Designing a nanobody against tail completion protein gp17

The starting design is a nanobody (VHH) directed at tail completion protein gp17 from Sphingomonas; the target sequence may represent one domain of that protein.

Target: MSAGNWLVASVMAHLDENPALAPLRLFDFVPSRFSYPWAHVEDASLSAIDGAGVRGRVGTLAIQCRDAGERPTRLRTLVARLEEQMEALDPDLGEGWRLGGCALAGSRIVRGKDEWVARSVWAVRVFRVN

Starting design: QVQLVETGGGLVQAGGSLRLSCATSGFIFSRYIAGWYRQAPGKERELVASIARKGSTYYADSVKGRFTISRDNAKNTISLEMNSLKPDDTAVYYCNINNRTSPDGQNWGQGTQVTVSS

Co-folded model of the target and the binder:
Amino acid sequence: MSAGNWLVASVMAHLDENPALAPLRLFDFVPSRFSYPWAHVEDASLSAIDGAGVRGRVGTLAIQCRDAGERPTRLRTLVARLEEQMEALDPDLGEGWRLGGCALAGSRIVRGKDEWVARSVWAVRVFRVN
Amino acid sequence: QVQLVETGGGLVQAGGSLRLSCATSGFIFSRYIAGWYRQAPGKERELVASIARKGSTYYADSVKGRFTISRDNAKNTISLEMNSLKPDDTAVYYCNINNRTSPDGQNWGQGTQVTVSS
């Protein structure tokens, strides 16, 4: 698996463990069948920054959350919980890849057609020592 | 076939206690996060308590310290002990199970009425 694949898998497992997110459905793809509320952990967008004895990757990870309803009240609560939990992501990602940084770079909620869409964007750095 | 059946609701005076139970069948129970939700007349359904696969719990602020969620993997049951009940706890209570990474992984019970008189 790539560094990005390990990162997405770690985020999925980390969010899935949190009982405060119990209503939230979690996918690493866009589902054809779902119930609200649901989230999509997008594929990471990473670039190489290798150095002496170290493989590095830097870029972004985005998580979209979607909900129905007249107001985004439940969605706001779930997004706040999700963003707080991301601060505690285990740096050991797999196959020697480690999280070097994970910081919220942007967060917004917008009204789409018949739904509310939140998008949280994370600046990420990962590395593996050879 | 997945089935969830709630029991233990009823009428109780303020300050009293009830124990709700949810019997589940038709799935591998240990793969699911479980929860209790409630809906009062004219209000949206809200999460009351949940319990993760590994046993960590969440409680809404309105019930923290008064309610206890538990799961019994040997009996495939989810329970909610409700103590120090208040009239504001009056609602239909629903059991939920959610394998939330599966497209068809969420299921609800039919609900049980809890009524707390002053």
């Amino acid at each position: 698996m790539s560094a990005g694949n390990w990162l997405v898998a770690s985020v999925m497992a980390h969010l899935d463990e949190n009982p405060a997110l119990a209503p939230l459905r979690l996918f690493d793809f866009v589902p054809s069948r779902f119930s609200y509320p649901w989230a999509h952990v997008e594929d990471a967008s990473l670039s190489a920054i290798d150095g002496a004895g170290v493989r590095g990757r830097v870029g972004t990870l985005a998580i979209q959350c979607r909900d129905a309803g007249e107001r985004p009240t439940r969605l706001r609560t779930l997004v706040a919980r999700l963003e707080e939990q991301m601060e505690a992501l285990d740096p050991d990602l797999g196959e020697g890849w480690r999280l070097g940084g994970c910081a919220l770079a942007g967060s917004r909620i917008v009204r789409g057609k018949d739904e509310w869409v939140a998008r949280s964007v994370w600046a990420v750095r990962v590395f593996r020592v050879n | 076939q997945v089935q969830l059946v709630e029991t233990g609701g009823g009428l109780v005076q303020a300050g009293g206690s009830l124990r709700l139970s949810c019997a589940t069948s038709g799935f591998i129970f240990s793969r699911y996060i479980a929860g209790w939700y409630r809906q009062a007349p004219g209000k949206e359904r809200e999460l009351v308590a949940s319990i993760a696969r590994k046993g960590s719990t969440y409680y809404a602020d309105s019930v923290k310290g008064r309610f206890t969620i538990s799961r019994d993997n040997a009996k495939n049951t989810i329970s909610l002990e409700m103590n120090s009940l208040k009239p504001d706890d009056t609602a239909v209570y629903y059991c939920n199970i959610n394998n939330r990474t599966s497209p068809d992984g969420q299921n609800w019970g039919q609900g049980t009425q809890v009524t707390v008189s002053s």

All structures and outcomes here are computed by prediction, and real binding may differ. Residues are numbered sequentially along each chain, not by an antibody scheme. Residues of gp17 are marked "target"; all others are the binder's.

The nanobody sits over a target loop, Asn18 to Leu24, between a helix and a strand. Ile33 in CDR1 and Ser50, Ala52 and Tyr58 in CDR2 surround target Pro19, while framework residues Tyr37 and Leu47 meet target Pro23. CDR3 runs past target Arg25 on the strand, sends Arg100 toward target Asp16 on the helix, and reaches target Arg33 and Ser35 in another loop. Each variant is built on and compared with the template, the leading design at that point.

1. Q: What happens with Thr57 to Leu in CDR2, plus Ser102 to Asn and Gly105 to Arg in CDR3? A: The combination is predicted to be severely damaging, and no reliable complex emerges. Thr57 only grazes target Pro19, while Ser102 bonds through its backbone to target Arg25. Gly105 lies beside that same arginine, so a positive charge here may be repelled.

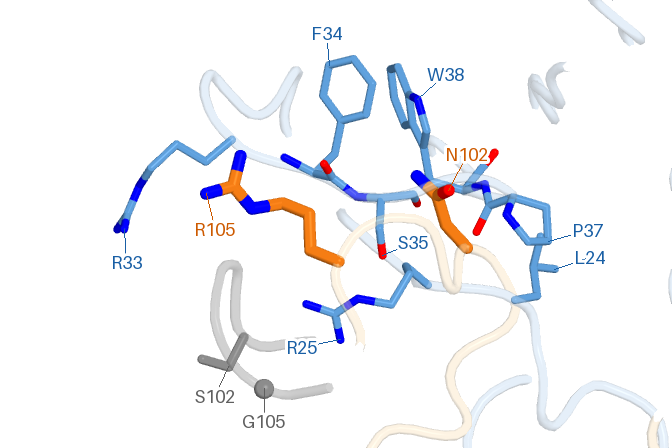
Ser102 to Asn and Gly105 to Arg, overlaid on the template's pose near target Arg25 and Arg33, with old side chains gray, new ones orange and target residues blue. Here and below, any dashes link polar atoms that lie close in one sampled model; the text follows the consensus of the predictions, so the two can differ.

2. Q: How about Ser50 to Ala and Ile51 to Leu in CDR2, with Asn98 to Phe in CDR3? A: This variant comes out behind in the prediction. Ala50 still touches target Pro19 but lacks the hydroxyl that bonded to its backbone, and position 51 stays clear of the target. Phe98 lies against target Ala22, Pro23 and Arg25, giving up hydrogen bonds to Ala22 and Arg25. The added nonpolar contact apparently cannot repay the polar losses.

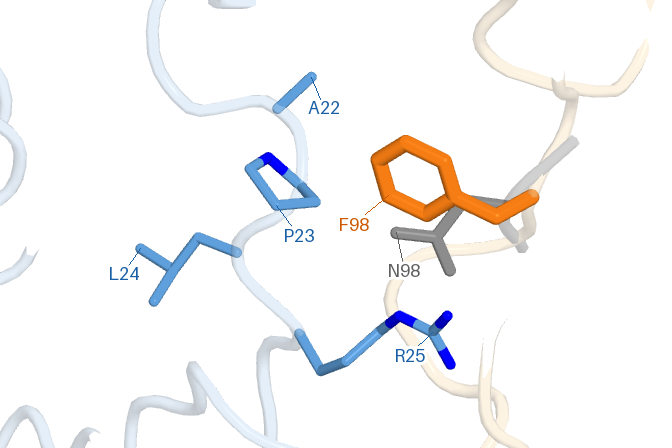
Asn98 to Phe beside target Ala22, Pro23 and Arg25.

3. Q: Suppose we make Ser56 to Gly and Thr57 to Leu in CDR2, and Asn98 to Val? A: The variant is predicted to bind more weakly. Positions 56 and 57 remain peripheral. Valine cannot form asparagine's side-chain hydrogen bonds and only brushes target Ala22, while Gln106 loses target Arg25 and Ser35. These losses seem to outweigh a new salt bridge from Arg53 to target Glu17.

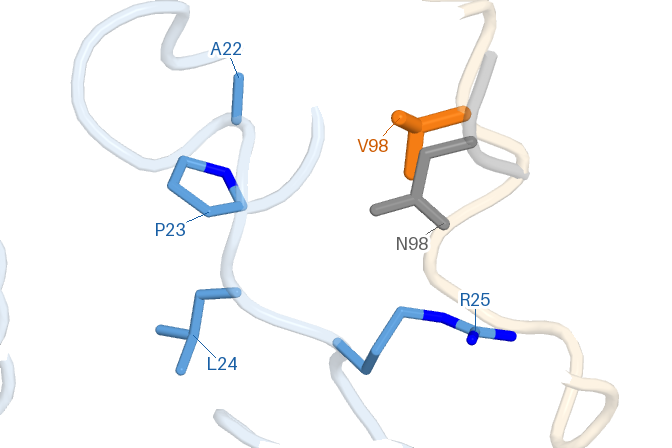
Asn98 to Val near target Ala22 through Arg25.

4. Q: What follows from Arg100 to Leu, Pro103 to Lys and Asp104 to Arg, all in CDR3? A: The variant falls far behind in the prediction, with no dependable placement. In the template, Arg100 forms a salt bridge with target Asp16 and hydrogen bonds to the backbone of target Leu15, Asp16, Asn18 and Leu21. Leucine can do neither. Arg104 also puts a like charge where aspartate pairs with target Arg33.

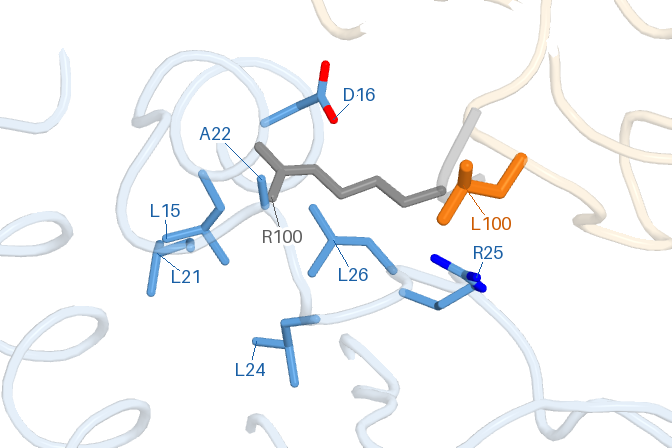
Arg100 to Leu among target Asp16, Leu21 and Leu26.

5. Q: And Arg100 to Pro, Thr101 to Leu and Gln106 to Ser, again in CDR3? A: Much weaker binding is predicted, and the binding mode becomes uncertain. Proline lacks both arginine's charge and a backbone NH, which may disturb the main-chain pairing with target Leu26. Thr101 makes only light contacts, while serine may be too short to replace Gln106 at target Arg25 and Ser35.

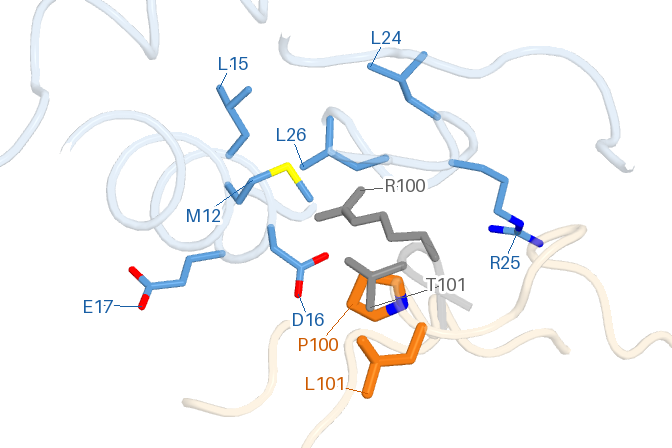
Arg100 to Pro and Thr101 to Leu near target Met12, Asp16 and Leu26.

6. Q: What do Tyr58 to Glu in CDR2 and Asn98 to Trp and Asn99 to Trp in CDR3 do? A: They are predicted to be highly damaging, leaving no trustworthy complex. Glutamate removes the ring that covers target Pro19 and Ala20, although it could in principle pair with target Arg81. Adjacent tryptophans may also crowd the space where the asparagines bond to target Ala22 and Arg25.

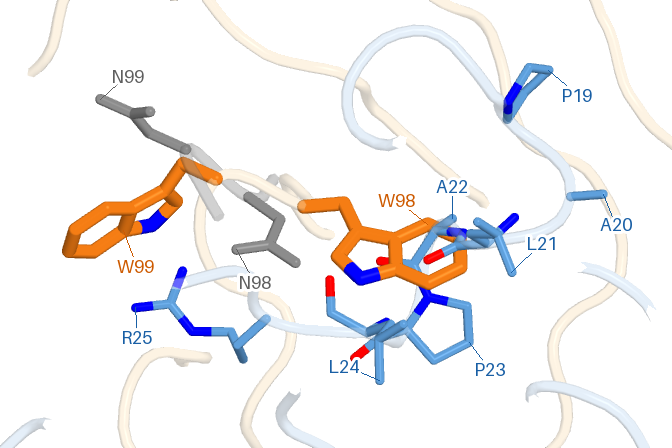
Asn98 to Trp and Asn99 to Trp, overlaid on the template's pose near target Ala22 and Arg25.

7. Q: Where do Ser56 to Ile, Asn98 to Ile and Arg100 to Glu take us? A: This variant comes out far behind in the prediction and has no convincing placement. Glu100 would bring a negative charge toward target Asp16, plausibly turning attraction into repulsion. Ile98 also removes a polar side chain, and Ile56 adds bulk near target Glu17 and Pro19.

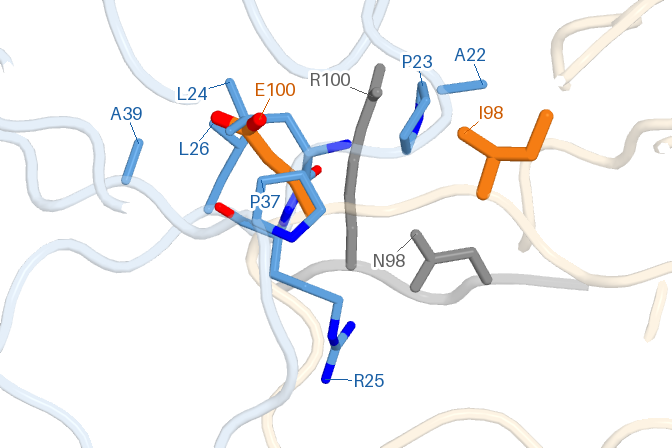
Arg100 to Glu and Asn98 to Ile, overlaid on the template's pose near target Ala22, Arg25 and Leu26.

8. Q: What about Arg100 to Ser, Asp104 to Pro and Gln106 to Ile? A: The set is predicted to be severely damaging, with the complex left unresolved. Serine is polar but probably too short to span target Asp16 and Leu26 as arginine does. The other substitutions remove the groups that bond to target Arg33 and Ser35.

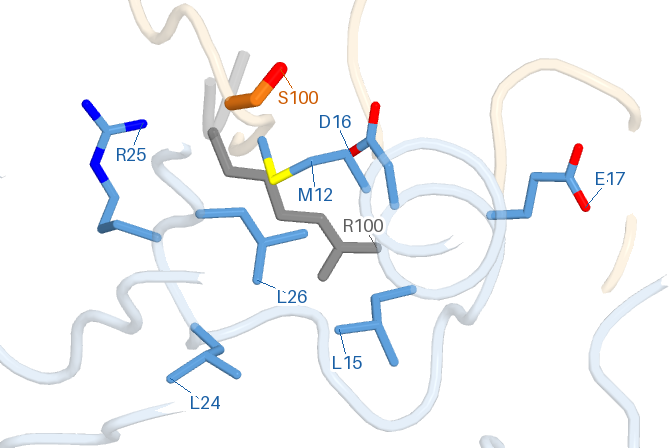
Arg100 to Ser, overlaid on the template's pose near target Asp16, Arg25 and Leu26.

9. Q: Now consider Thr57 to Ile, Asn98 to Glu and Ser102 to His: what is the result? A: The variant is predicted to bind much more weakly. Ile57 still skims target Pro19, His102 keeps the backbone bond to target Arg25, and Glu98 gains a salt bridge to that arginine. However, position 98 loses its bond to target Ala22, and Arg100 loses its salt bridge to target Asp16 and its hydrogen bond to target Leu21. A new ion pair may be worth little if its neighbors are disturbed.

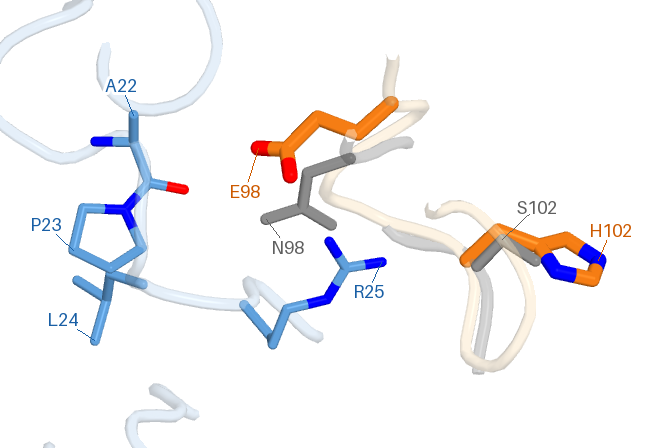
Asn98 to Glu and Ser102 to His near target Ala22 and Arg25.

10. Q: How does the design fare with Ile51 to Tyr, Ala52 to Asp and Thr101 to Arg? A: It drops far behind in the prediction, without a credible binding mode. Ile51 has no stable target contact, but Ala52 rests on target Pro19, a nonpolar ring poorly suited to aspartate. Arg101 might also crowd target Met12 and Leu26, which threonine just reaches.

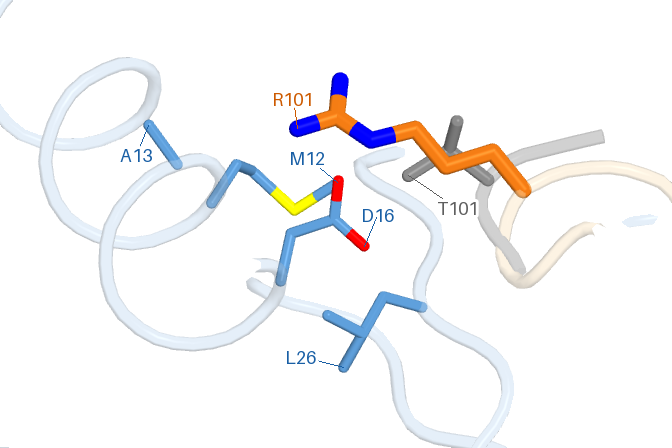
Thr101 to Arg near target Met12, Asp16 and Leu26.

11. Q: What comes of Asn99 to Leu, Thr101 to Ser and Gln106 to Glu? A: Weaker binding is predicted. Leu99 loses the backbone bond to target Arg25, and Ser101 only brushes target Leu26 and Phe27. Glu106 holds target Ser35 but leaves target Arg25, despite their opposite charges. Asn96 replaces Asn98 in bonding to that arginine, and Arg53 switches from target Asp16 to Glu17. The rearrangement seems to cost more than it returns.

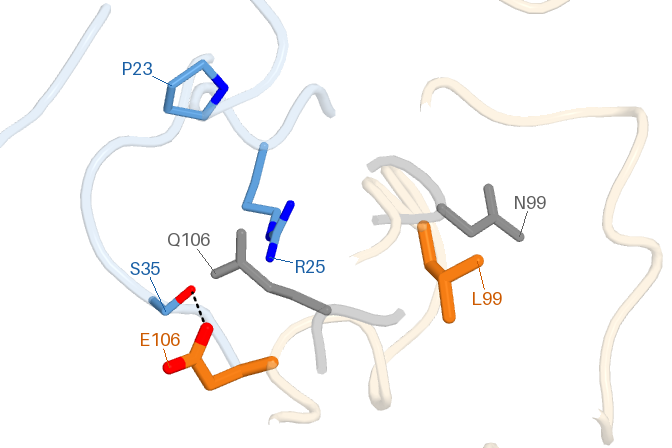
Gln106 to Glu and Asn99 to Leu near target Pro23, Arg25 and Ser35.

12. Q: Suppose we combine Ile33 to Leu in CDR1 with Asn98 to Gly and Arg100 to Ala? A: The prediction puts this variant far behind and cannot place it reliably. Leucine preserves the nonpolar character facing target Pro19 and Ala22, though with a different shape. Glycine and alanine strip away the side-chain bonds at 98 and 100, probably the greater loss.

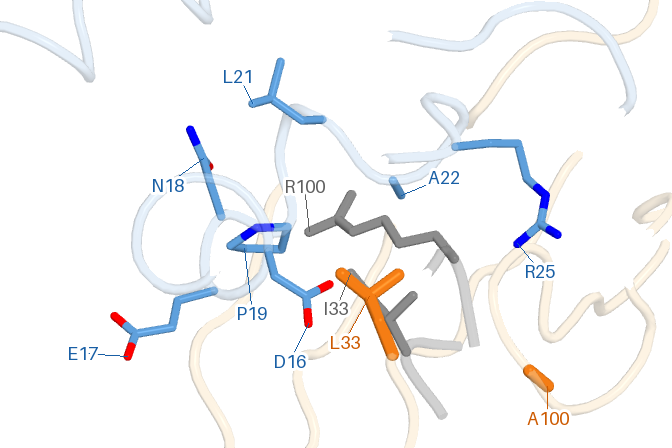
Arg100 to Ala and Ile33 to Leu, overlaid on the template's pose near target Asp16, Pro19 and Ala22.

13. Q: What happens with Ser56 to Thr, Tyr58 to Arg and Gly105 to Pro? A: These are predicted to be very damaging together, and no clear complex forms. Ser56 and Gly105 touch the target only lightly. Tyr58, however, covers target Pro19 and Ala20 and hydrogen bonds to target Arg81 on a helix, where another arginine could be repelled.

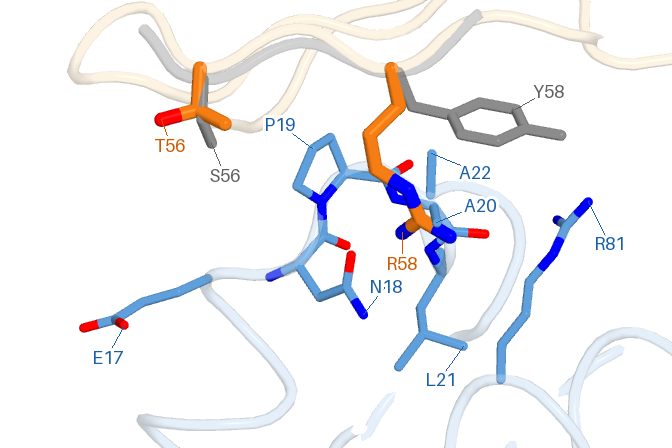
Tyr58 to Arg and Ser56 to Thr, overlaid on the template's pose near target Pro19, Ala20 and Arg81.

14. Q: And Ile51 to Ser, Arg100 to Trp and Gly105 to Pro? A: Far weaker binding is predicted, with the placement in doubt. Tryptophan offers bulk but no charge for target Asp16, and cannot reproduce arginine's fan of hydrogen bonds. Ser51 might also loosen CDR2 from within, and the proline's effect cannot be separated from these.

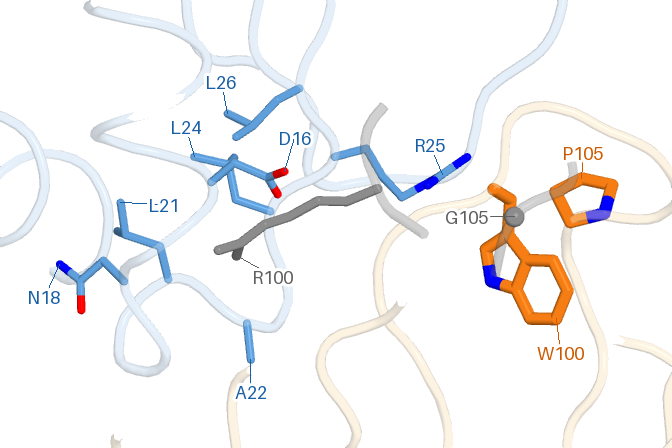
Arg100 to Trp and Gly105 to Pro, overlaid on the template's pose near target Asp16, Leu21 and Arg25.

15. Q: What do Ile51 to Leu, Asn99 to His and Thr101 to Asp do? A: This variant comes out ahead in the prediction and becomes the template. Leu51 now grazes target Pro19, His99 only brushes target Arg25 where asparagine made a backbone bond, and Asp101 has no lasting target contact. Ile33 gains contact with target Asp16, but Asn98 loses its bond to target Arg25, and Arg100 its backbone partners at target Asp16 and Asn18. The contacts do not explain the improvement, and no single substitution can claim it.

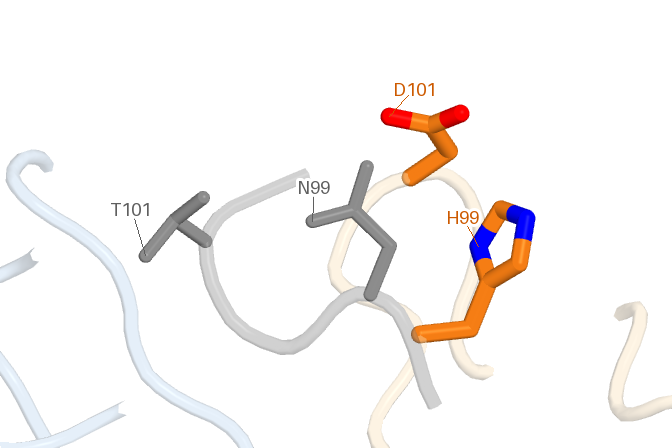
Thr101 to Asp and Asn99 to His, with the previous binder overlaid on the new pose and no target residue near enough to draw.

16. Q: What follows from Lys54 to Leu and Thr57 to Val in CDR2, with Ser102 to Gly? A: The set is predicted to be tolerated, with about the same result, so the template stays. Leu54 keeps lysine's contact with target Glu17 but loses the salt bridge, suggesting that this pair is dispensable. Val57 still skims target Pro19, and Gly102 gives up a faint touch on target Arg33. Elsewhere Ile33 gains target Leu21, while Tyr58 rests less against target Arg81.

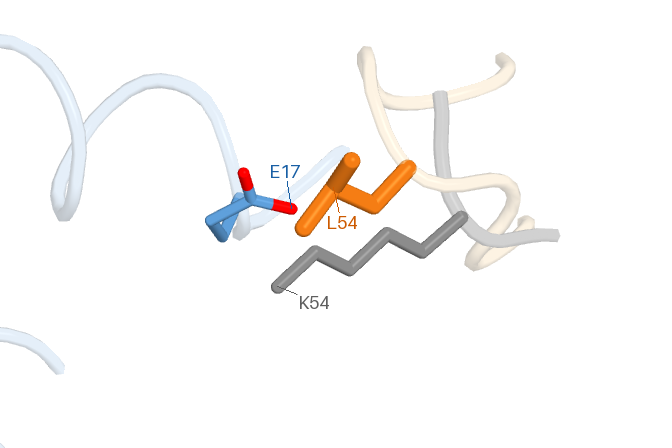
Lys54 to Leu beside target Glu17.

17. Q: How about Ile33 to Asn, Pro103 to Tyr and Gly105 to Glu? A: The variant is predicted to bind far more weakly, and no dependable complex is found. Asparagine puts a polar group where Ile33 meets target Asp16 and the nonpolar Pro19 and Ala22. Tyrosine replaces a rigid proline that now rests on target Phe27, possibly reshaping CDR3. Gly105 has no stable contact to lose.

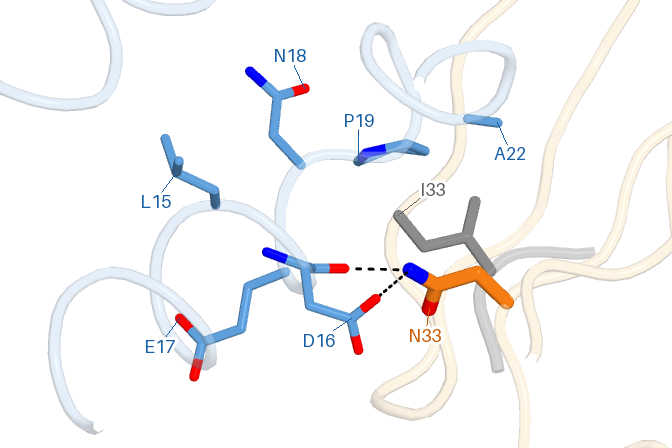
Ile33 to Asn near target Asp16, Pro19 and Ala22.

18. Q: What comes of Thr57 to Val, with Ile97 to Asp and Gly105 to Pro in CDR3? A: The combination is predicted to be advantageous and becomes the template. Val57 remains peripheral, and Asp97 comes within light contact of the oppositely charged target Arg25. Pro105 settles against target Arg33 and Phe34, which glycine did not engage, and may stiffen CDR3. Ile33 also gains target Leu21, and Arg100 gains target Phe27. Proline is a plausible contributor, but it is not isolated here and did not rescue variants 13 and 14.

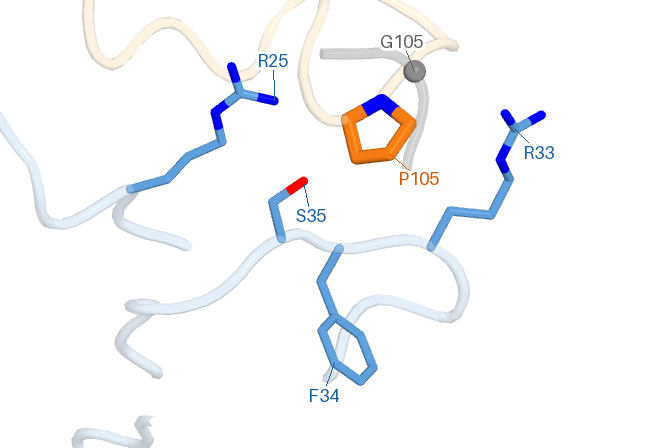
Gly105 to Pro near target Arg33 and Phe34, with the previous binder overlaid on the new pose.

Variant 18 is the best design overall, predicted to bind more tightly than the start and with a confidently modelled interface. It carries Ile51 to Leu, Thr57 to Val, Ile97 to Asp, Asn99 to His, Thr101 to Asp and Gly105 to Pro.

Final design: QVQLVETGGGLVQAGGSLRLSCATSGFIFSRYIAGWYRQAPGKERELVASLARKGSVYYADSVKGRFTISRDNAKNTISLEMNSLKPDDTAVYYCNDNHRDSPDPQNWGQGTQVTVSS

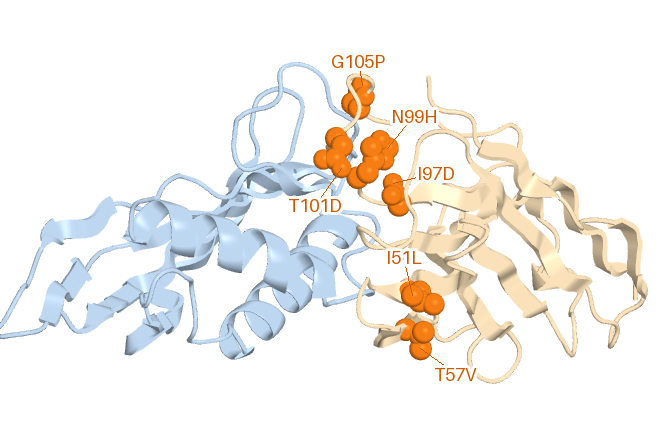
The final complex, with the target pale blue, the binder pale orange and side chains that differ from the start as orange spheres.

What does this target want? Since substitutions always come in groups, each preference is an inference. The predictions favor a long, positive arginine at 100, which in the final design pairs with target Asp16 and lies against target Met12, Leu26 and Phe27. They favor a small polar asparagine at 98, finally bonded to target Asp16. Every variant replacing either residue comes out behind.

Around target Pro19 through Pro23, the predictions favor nonpolar Ile33 and Leu47, small Ala52, Ser50 with its hydroxyl, and aromatic Tyr37 and Tyr58. Along target Arg33 through Ser35, they favor acidic Asp104, compact Pro105 and polar Gln106. Positions 54 and 57 appear more forgiving. The predictions argue against charged residues at 52 or 58, a polar residue at 33, added positive charge near target Arg25 and Arg33, and trading the hydrogen bonds at 98 and 100 for bulk.